Client: The target is a nuclear transport factor 2 family protein from a Myxococcales bacterium: MPHDSSDLTALLDRVEALEAIEAIKRLKARYWYSCDQKDVEAVRACFADGVVEIDYDGPASTLQHRDELYDVFQELGCKPNIVEVHHGSAPQIERVDETHGTGVWGLVYDLIDTERKTMHRVGGYYHDRYERIDGAWKIRATRFRVVSVVALRYESEGDVKLLLAGNALPAPRQGD

The starting nanobody is: EVQLVESGGGLVQAGGSLRLSCVASGITLDSFYLAWYRQPPGNERDWVATIFGIFKLYADSVKGRFTVSRDNAKNTLYLQMNSLEPEDTATYYCWDEDYDIWGQGTLVTVSS

Backbone model:
């Protein structure tokens, strides 16, 4: 009996680890979809309660509570002229223990501003930490670093201006 | 009527810090694409930092030392410059892509 009990415990741990990885994949996909759908409540629900860490290629932003995300999304993302889609890929997800996990994700992100007539394509990587809270996996920290960007202005047919490519800008026009 | 005004430049010793401000008047500084450039004496204007949406980009020469930020309530773009080096000596300009306008510049001189 001790040998059989030990085997069952090892199998259950392996199954739970795989289930955690799949749950984390669904969590991150739900986050991106919710951003694209401008569903601020669904976005908020992907984050852990309490202090969260959001670091998008600059000084780290530490929110005191996930509710602060309402203001961020209302000001930046929820405007009808902002059309965005997140394409995540290549997940590298690990369950650290029963309640902690990490993930690395690739991203290609398209943003169209229909009022300013701009298009941005951003490529980069997330480095996330996850926690399981009350049976559900949540984002505790998310860090994104830009690797590539192309930004264009499309004022009219045949009038496309390059604003940014990679981390080099074309020389700005000076009154001519 | 429509203008950007940079301020906060001056003389500072190497290793020091300065905070530049760019205040807009006649427009709201809510453009998706805002940038800082600098022109070293006798040289062409070089890109320093860009803020677009929630993203920030930095030239390799300033990454880790400079921080760009925006305060919409004050209609102001900031550039926090830390660990300044003599090579950072330049006139610093802000630029608003939507209006294609520049400020007058603010001079930063870093002495050894």
């Amino acid at each position: 009996m001790p040998h059989d009990s030990s085997d069952l415990t090892a199998l259950l741990d392996r199954v739970e680890a795989l289930e955690a990885i799949e749950a984390i994949k669904r969590l991150k996909a739900r986050y991106w979809y919710s951003c694209d759908q401008k569903d601020v409540e669904a976005v908020r629900a992907c984050f852990a309660d309490g202090v969260v860490e959001i670091d998008y290629d600059g000084p780290a932003s530490t929110l005191q509570h996930r509710d602060e995300l309402y203001d961020v999304f209302q000001e930046l993302g929820c405007k009808p002229n902002i059309v965005e889609v997140h394409h995540g890929s290549a997940p590298q997800i690990e369950r650290v223990d029963e309640t902690h996990g990490t993930g690395v994700w690739g991203l290609v992100y398209d943003l169209i501003d229909t009022e300013r007539k701009t298009m941005h394509r951003v490529g980069g990587y997330y480095h996330d930490r996850y926690e399981r809270i009350d049976g559900a996996w949540k984002i505790r920290a998310t860090r994104f670093r830009v690797v590539s960007v192309v930004a264009l202005r499309y004022e009219s047919e045949g009038d496309v201006k390059l604003l940014l490519a990679g981390n080099a800008l074309p020389a700005p026009r000076q009154g001519d | 009527e429509v203008q950007l005004v940079e301020s906060g430049g001056g003389l500072v010793q190497a290793g020091g810090s300065l905070r530049l401000s760019c205040v807009a008047s006649g427009i709201t500084l809510d453009s998706f694409y805002l940038a800082w450039y600098r022109q070293p004496p006798g040289n062409e204007r070089d890109w320093v930092a860009t803020i677009f949406g929630i993203f920030k980009l930095y030239a390799d020469s300033v990454k880790g030392r400079f921080t760009v930020s925006r305060d919409n309530a004050k209609n102001t773009l900031y550039l926090q410059m830390n660990s300044l080096e003599p090579e950072d000596t330049a006139t610093y300009y802000c630029w608003d892509e939507d209006y294609d306008i520049w400020g007058q510049g603010t001079l930063v001189t870093v002495s050894s």

Consultant: All structures and binding effects here are computed, not measured.

Client: Numbering sequentially, binder Ser31 grazes target Arg116, Tyr33 contacts target Leu169, and Ile54 meets target Tyr56 and Leu76. Is binding tighter or looser with serine 31 to tryptophan, tyrosine 33 to methionine and isoleucine 54 to phenylalanine?

Consultant: Neither; predicted affinity roughly matches the template, our best design so far. Both new rings reach target Leu76, but binder Phe32 loses its packing, perhaps cancelling any gain.

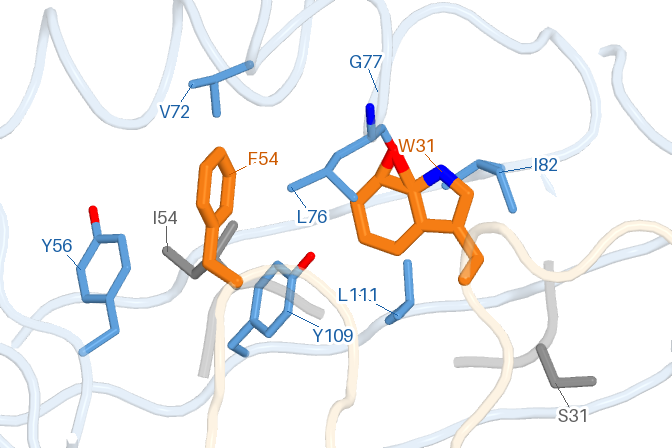
Serine 31 to tryptophan and isoleucine 54 to phenylalanine (old gray, new orange) appear beside target Tyr56 and Leu76 (blue). Only one of the repeated predictions is pictured each time, with dashes for its possible hydrogen bonds; the description keeps to bonds found in a majority of the models.

Client: Does tyrosine 33 to alanine alone, beside target Leu169, improve the binder?

Consultant: It appears not; predicted binding hardly changes. The pose is uncertain, but the ring seems dispensable.

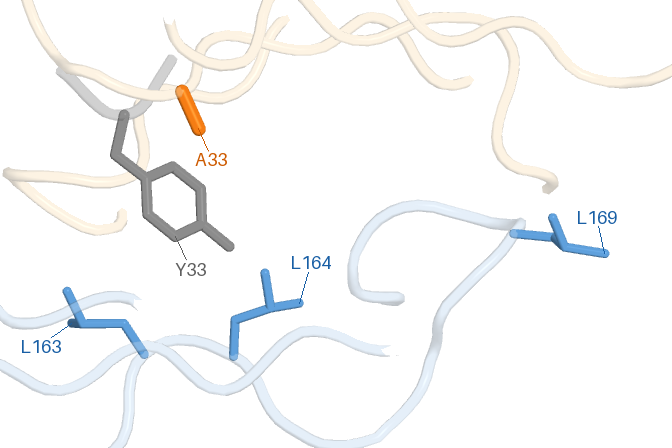
Tyrosine 33 to alanine is shown with target Leu169.

Client: Binder Phe55 contacts target Tyr109, Phe144 and Val146, while Glu97 and Asp98 pair with target Arg153 and Arg116. Would phenylalanine 55 to leucine, glutamate 97 to glutamine and aspartate 98 to serine weaken or strengthen binding?

Consultant: Probably neither, by prediction. Gln97 hydrogen-bonds to target His120 and Leu55 meets target Tyr56, possibly offsetting the lost salt bridges.

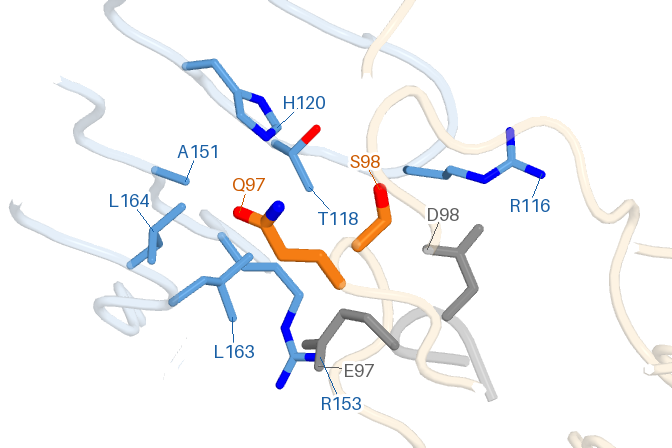
Glutamate 97 to glutamine and aspartate 98 to serine appear with target Arg116, His120 and Arg153.

Client: Binder Leu57 rests against target Val146 and Leu164. Is the leucine 57 to glutamate mutant tighter or looser?

Consultant: Neither; computed affinity is similar. No reliable pose explains why the charge is tolerated.

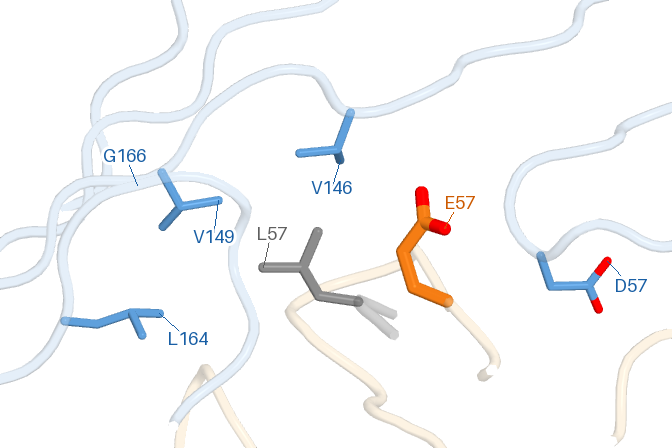
Leucine 57 to glutamate appears with target Val146 and Leu164.

Client: Binder Phe32 touches target Leu111 and His120. Do phenylalanine 32 to tyrosine, tyrosine 33 to serine and isoleucine 54 to asparagine help?

Consultant: It appears not; predicted binding worsens. The pose is unresolved, though polar Asn54 may suit target Tyr56 and Leu76 poorly.

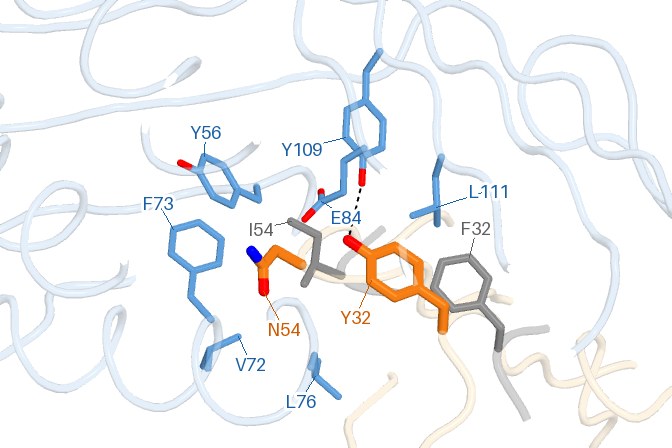
Phenylalanine 32 to tyrosine and isoleucine 54 to asparagine appear with target Tyr56, Leu76 and Leu111.

Client: Revisiting those sites, would tyrosine 33 to serine, phenylalanine 55 to aspartate and aspartate 98 to serine weaken or strengthen binding?

Consultant: Weaken it, the prediction says, without a dependable pose. I suspect Asp55, since burying a charge among hydrophobic residues is costly.

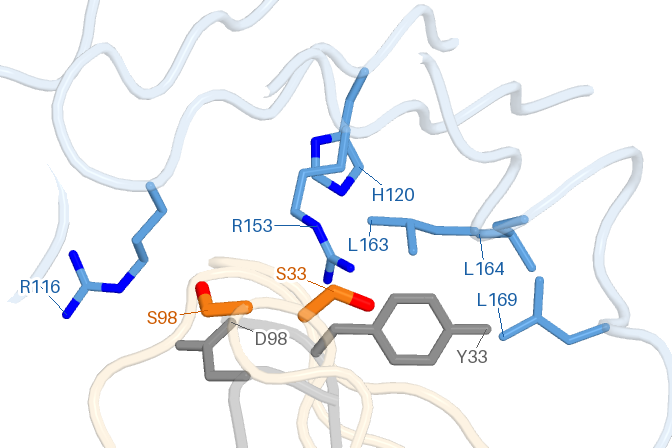
Aspartate 98 to serine and tyrosine 33 to serine appear with target Arg116 and Leu169.

Client: Binder Phe52 contacts target His120, Val122 and Val149. Is binding tighter or looser with phenylalanine 32 to serine, tyrosine 33 to isoleucine and phenylalanine 52 to serine?

Consultant: Neither, as modelled. In a shifted pose, Ser32 and Ser52 hydrogen-bond to target Thr118 and His120, perhaps compensating for the missing rings.

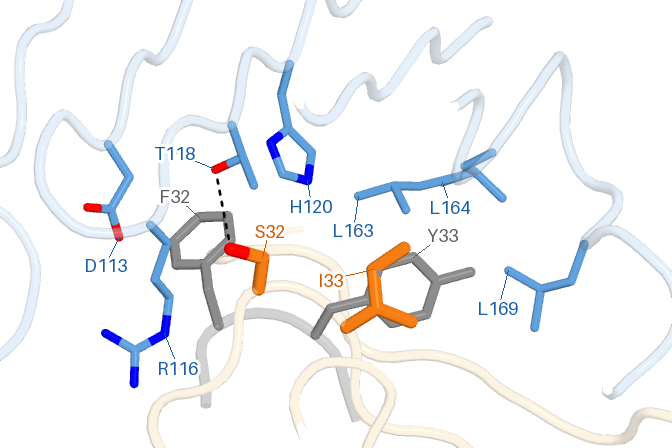
Tyrosine 33 to isoleucine and phenylalanine 32 to serine appear with target Thr118 and Leu163.

Client: Binder Thr50 skims target Leu169, Lys56 skims target Tyr56 and Asp57, and Asp100 pairs with target Arg173. Do threonine 50 to isoleucine, lysine 56 to isoleucine and aspartate 100 to glycine help?

Consultant: Apparently not; predicted binding holds level. Ile50 settles against target Leu169, which may balance the lost salt bridge.

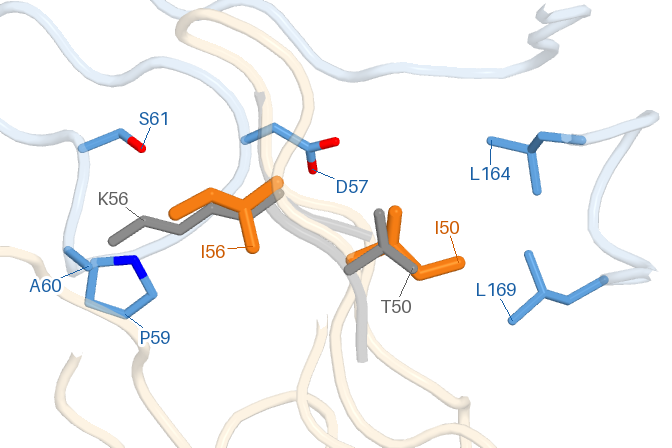
Lysine 56 to isoleucine and threonine 50 to isoleucine appear with target Asp57 and Leu169.

Client: Would leucine 57 to methionine, by target Val146 and Leu164, weaken or strengthen binding?

Consultant: Probably neither; the predictions are roughly equal. Methionine reaches target Leu169 instead, apparently an even hydrophobic trade.

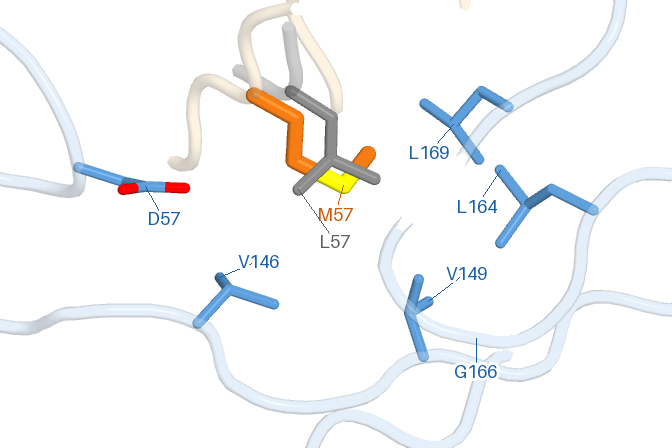
Leucine 57 to methionine is shown with target Val146 and Leu169.

Client: At the same aromatic sites, is binding tighter or looser with phenylalanine 32 to isoleucine, tyrosine 33 to phenylalanine and phenylalanine 55 to tyrosine?

Consultant: Neither is expected. The geometry is uncertain, but retaining hydrophobic bulk may suffice.

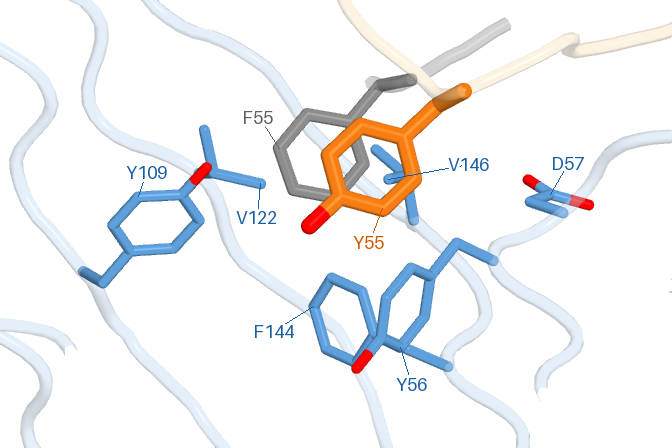
Phenylalanine 55 to tyrosine appears with target Tyr109 and Phe144.

Client: Does aspartate 98 to asparagine, opposite target Arg116, improve the binder?

Consultant: It appears not; computed binding barely moves. Asn98 still touches target Arg116 and adds a backbone hydrogen bond to target Arg153, so the charge seems unnecessary.

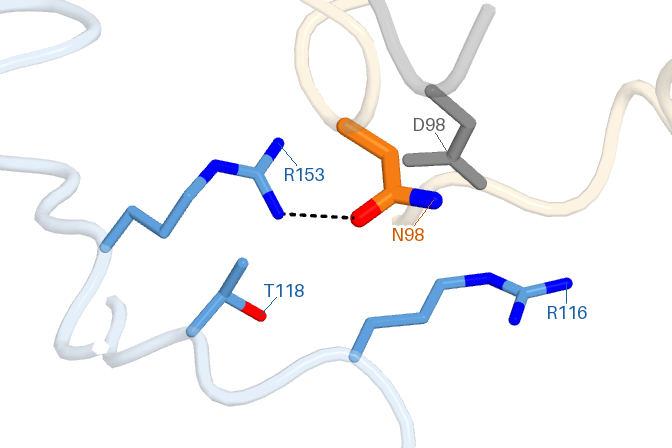
Aspartate 98 to asparagine appears with target Arg116 and Arg153.

Client: Binder Asp30 forms a salt bridge with target Arg116. Would aspartate 30 to tryptophan, serine 31 to tyrosine and phenylalanine 55 to tyrosine make binding weaker or stronger?

Consultant: Weaker, by prediction, with no trustworthy pose. Earlier mutants tolerate Tyr55 and bulk at 31, so replacing Asp30 is the likeliest cause.

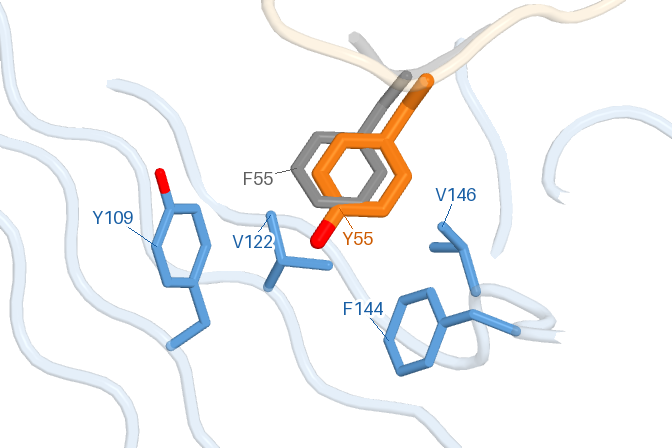
Phenylalanine 55 to tyrosine is shown with target Phe144 and Val146.

Client: Is binding tighter or looser with threonine 50 to tyrosine, isoleucine 54 to valine and aspartate 98 to serine, near target Leu169, Leu76 and Arg116 respectively?

Consultant: Tighter, as modelled, and this mutant becomes the template. The pose shifts, and Tyr50 lies against target Leu164 and Leu169 while hydrogen-bonding to His120. Val54 keeps its partners, and Ser98 hydrogen-bonds to target Arg116. The ring plausibly fills space that threonine cannot, though this mutant isolates no substitution.

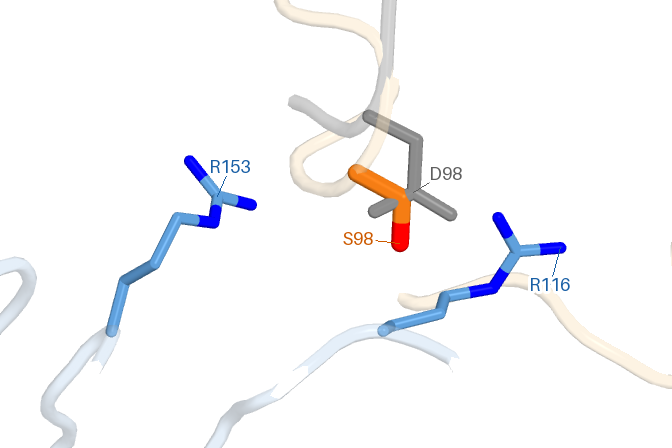
Aspartate 98 to serine appears with target Arg116 and Arg153.

Client: Binder Tyr33 now touches target Asp113, Arg116 and His120; Phe52 keeps its partners; Lys56 grazes target Tyr56, Asp57 and Val146. Do tyrosine 33 to leucine, phenylalanine 52 to leucine and lysine 56 to arginine help?

Consultant: It appears so; the predicted gain is large, and all three join the template. The pose shifts again: Leu33 meets target Leu164, Leu52 meets target Val146 and Val149, and Arg56 bonds backbone to backbone with target Tyr56. The smaller leucines may fit the hydrophobic strands better, but the credit belongs to the set.

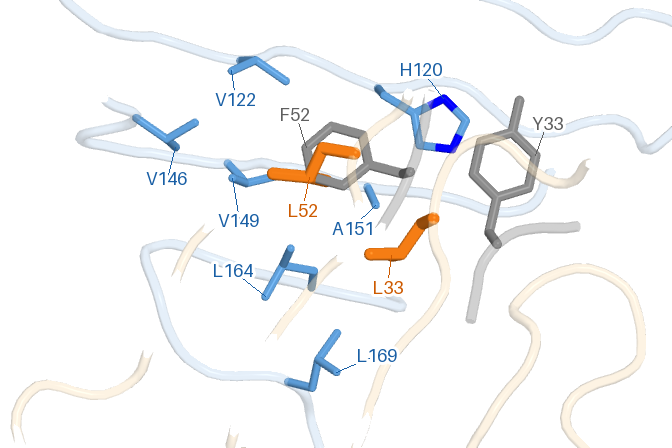
Tyrosine 33 to leucine and phenylalanine 52 to leucine appear with target Val146, Val149 and Leu164.

Client: Binder Tyr50 covers target Leu164 and Leu169. Would reverting tyrosine 50 to threonine make binding weaker or stronger?

Consultant: Weaker, the prediction suggests. Threonine makes no lasting contact, supporting a role for the ring's reach.

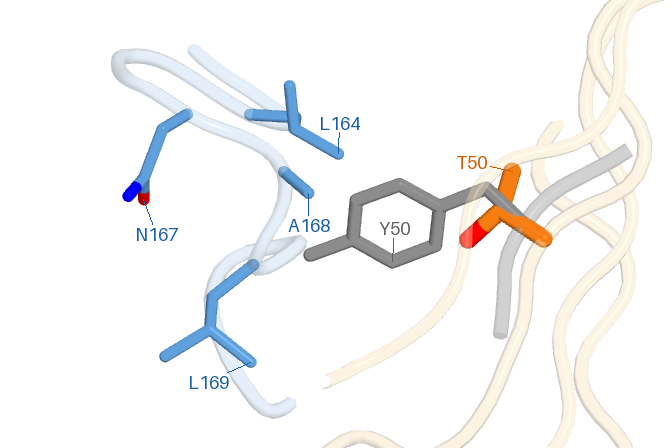
Tyrosine 50 to threonine appears with target Leu164 and Leu169.

Client: Binder Thr28 grazes target Arg116, Phe32 sits among target Tyr109, Leu111, His120 and Val122, and binder Ala35 lacks a steady partner. Is binding tighter or looser with threonine 28 to isoleucine, phenylalanine 32 to valine and alanine 35 to arginine?

Consultant: Far looser, as computed. The pose moves, Val32 loses contact, and binder Leu33 and Leu52 leave their hydrophobic partners. Smaller residues at 32 are tolerated in the starting design, so either this template needs the ring more, or bulky, charged Arg35 disrupts the fit.

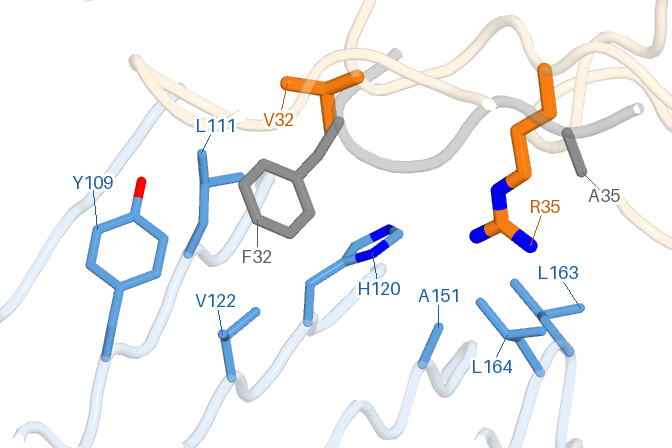
Phenylalanine 32 to valine and alanine 35 to arginine appear with target Tyr109, His120 and Leu163.

Client: Binder Tyr99 brushes target Arg153. Does tyrosine 99 to isoleucine improve the binder?

Consultant: It appears so; predicted binding strengthens, and the substitution is kept. Ile99 makes a backbone hydrogen bond to target Arg153, and the binder's framework gains contacts with target Leu169, Pro170 and Pro172. The side chain may act indirectly, by reshaping CDR3.

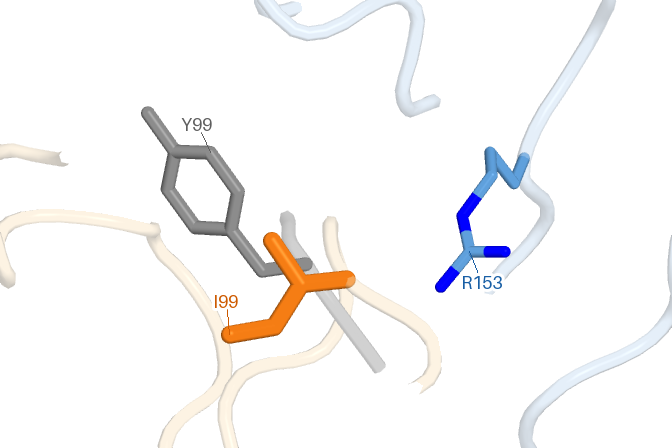
Tyrosine 99 to isoleucine is shown with target Arg153.

Client: Which design is best overall?

Consultant: The one carrying Leu33, Tyr50, Leu52, Val54, Arg56, Ser98 and Ile99, predicted to bind far better than the start, with a confidently modelled interface: EVQLVESGGGLVQAGGSLRLSCVASGITLDSFLLAWYRQPPGNERDWVAYILGVFRLYADSVKGRFTVSRDNAKNTLYLQMNSLEPEDTATYYCWDESIDIWGQGTLVTVSS

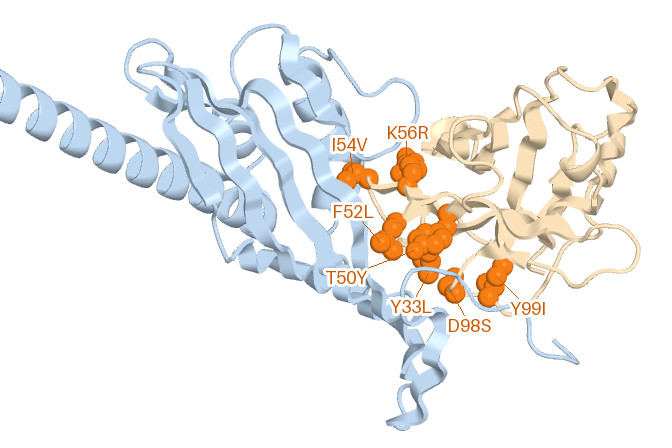
The final complex shows the target in pale blue, the binder in pale orange and substituted side chains as orange spheres.

Client: What does this target want from a binder?

Consultant: The predictions favor hydrophobic side chains against its strands: binder Phe32 and Phe55, leucines at 33 and 52, and tyrosine at 50, reaching target Leu164 and Leu169. Single substitutions support binder Tyr50 and Ile99; the other kept changes are supported only in groups.

Around that core, they favor backbone hydrogen bonds from binder positions 56 and 99, and acids facing basic residues: binder Asp30 with target Lys79 and Arg116, and binder Asp100 with target Arg153 and Lys161. On evidence from combined substitutions, avoid binder Asn54, Asp55, Trp30 and especially Val32 together with Arg35.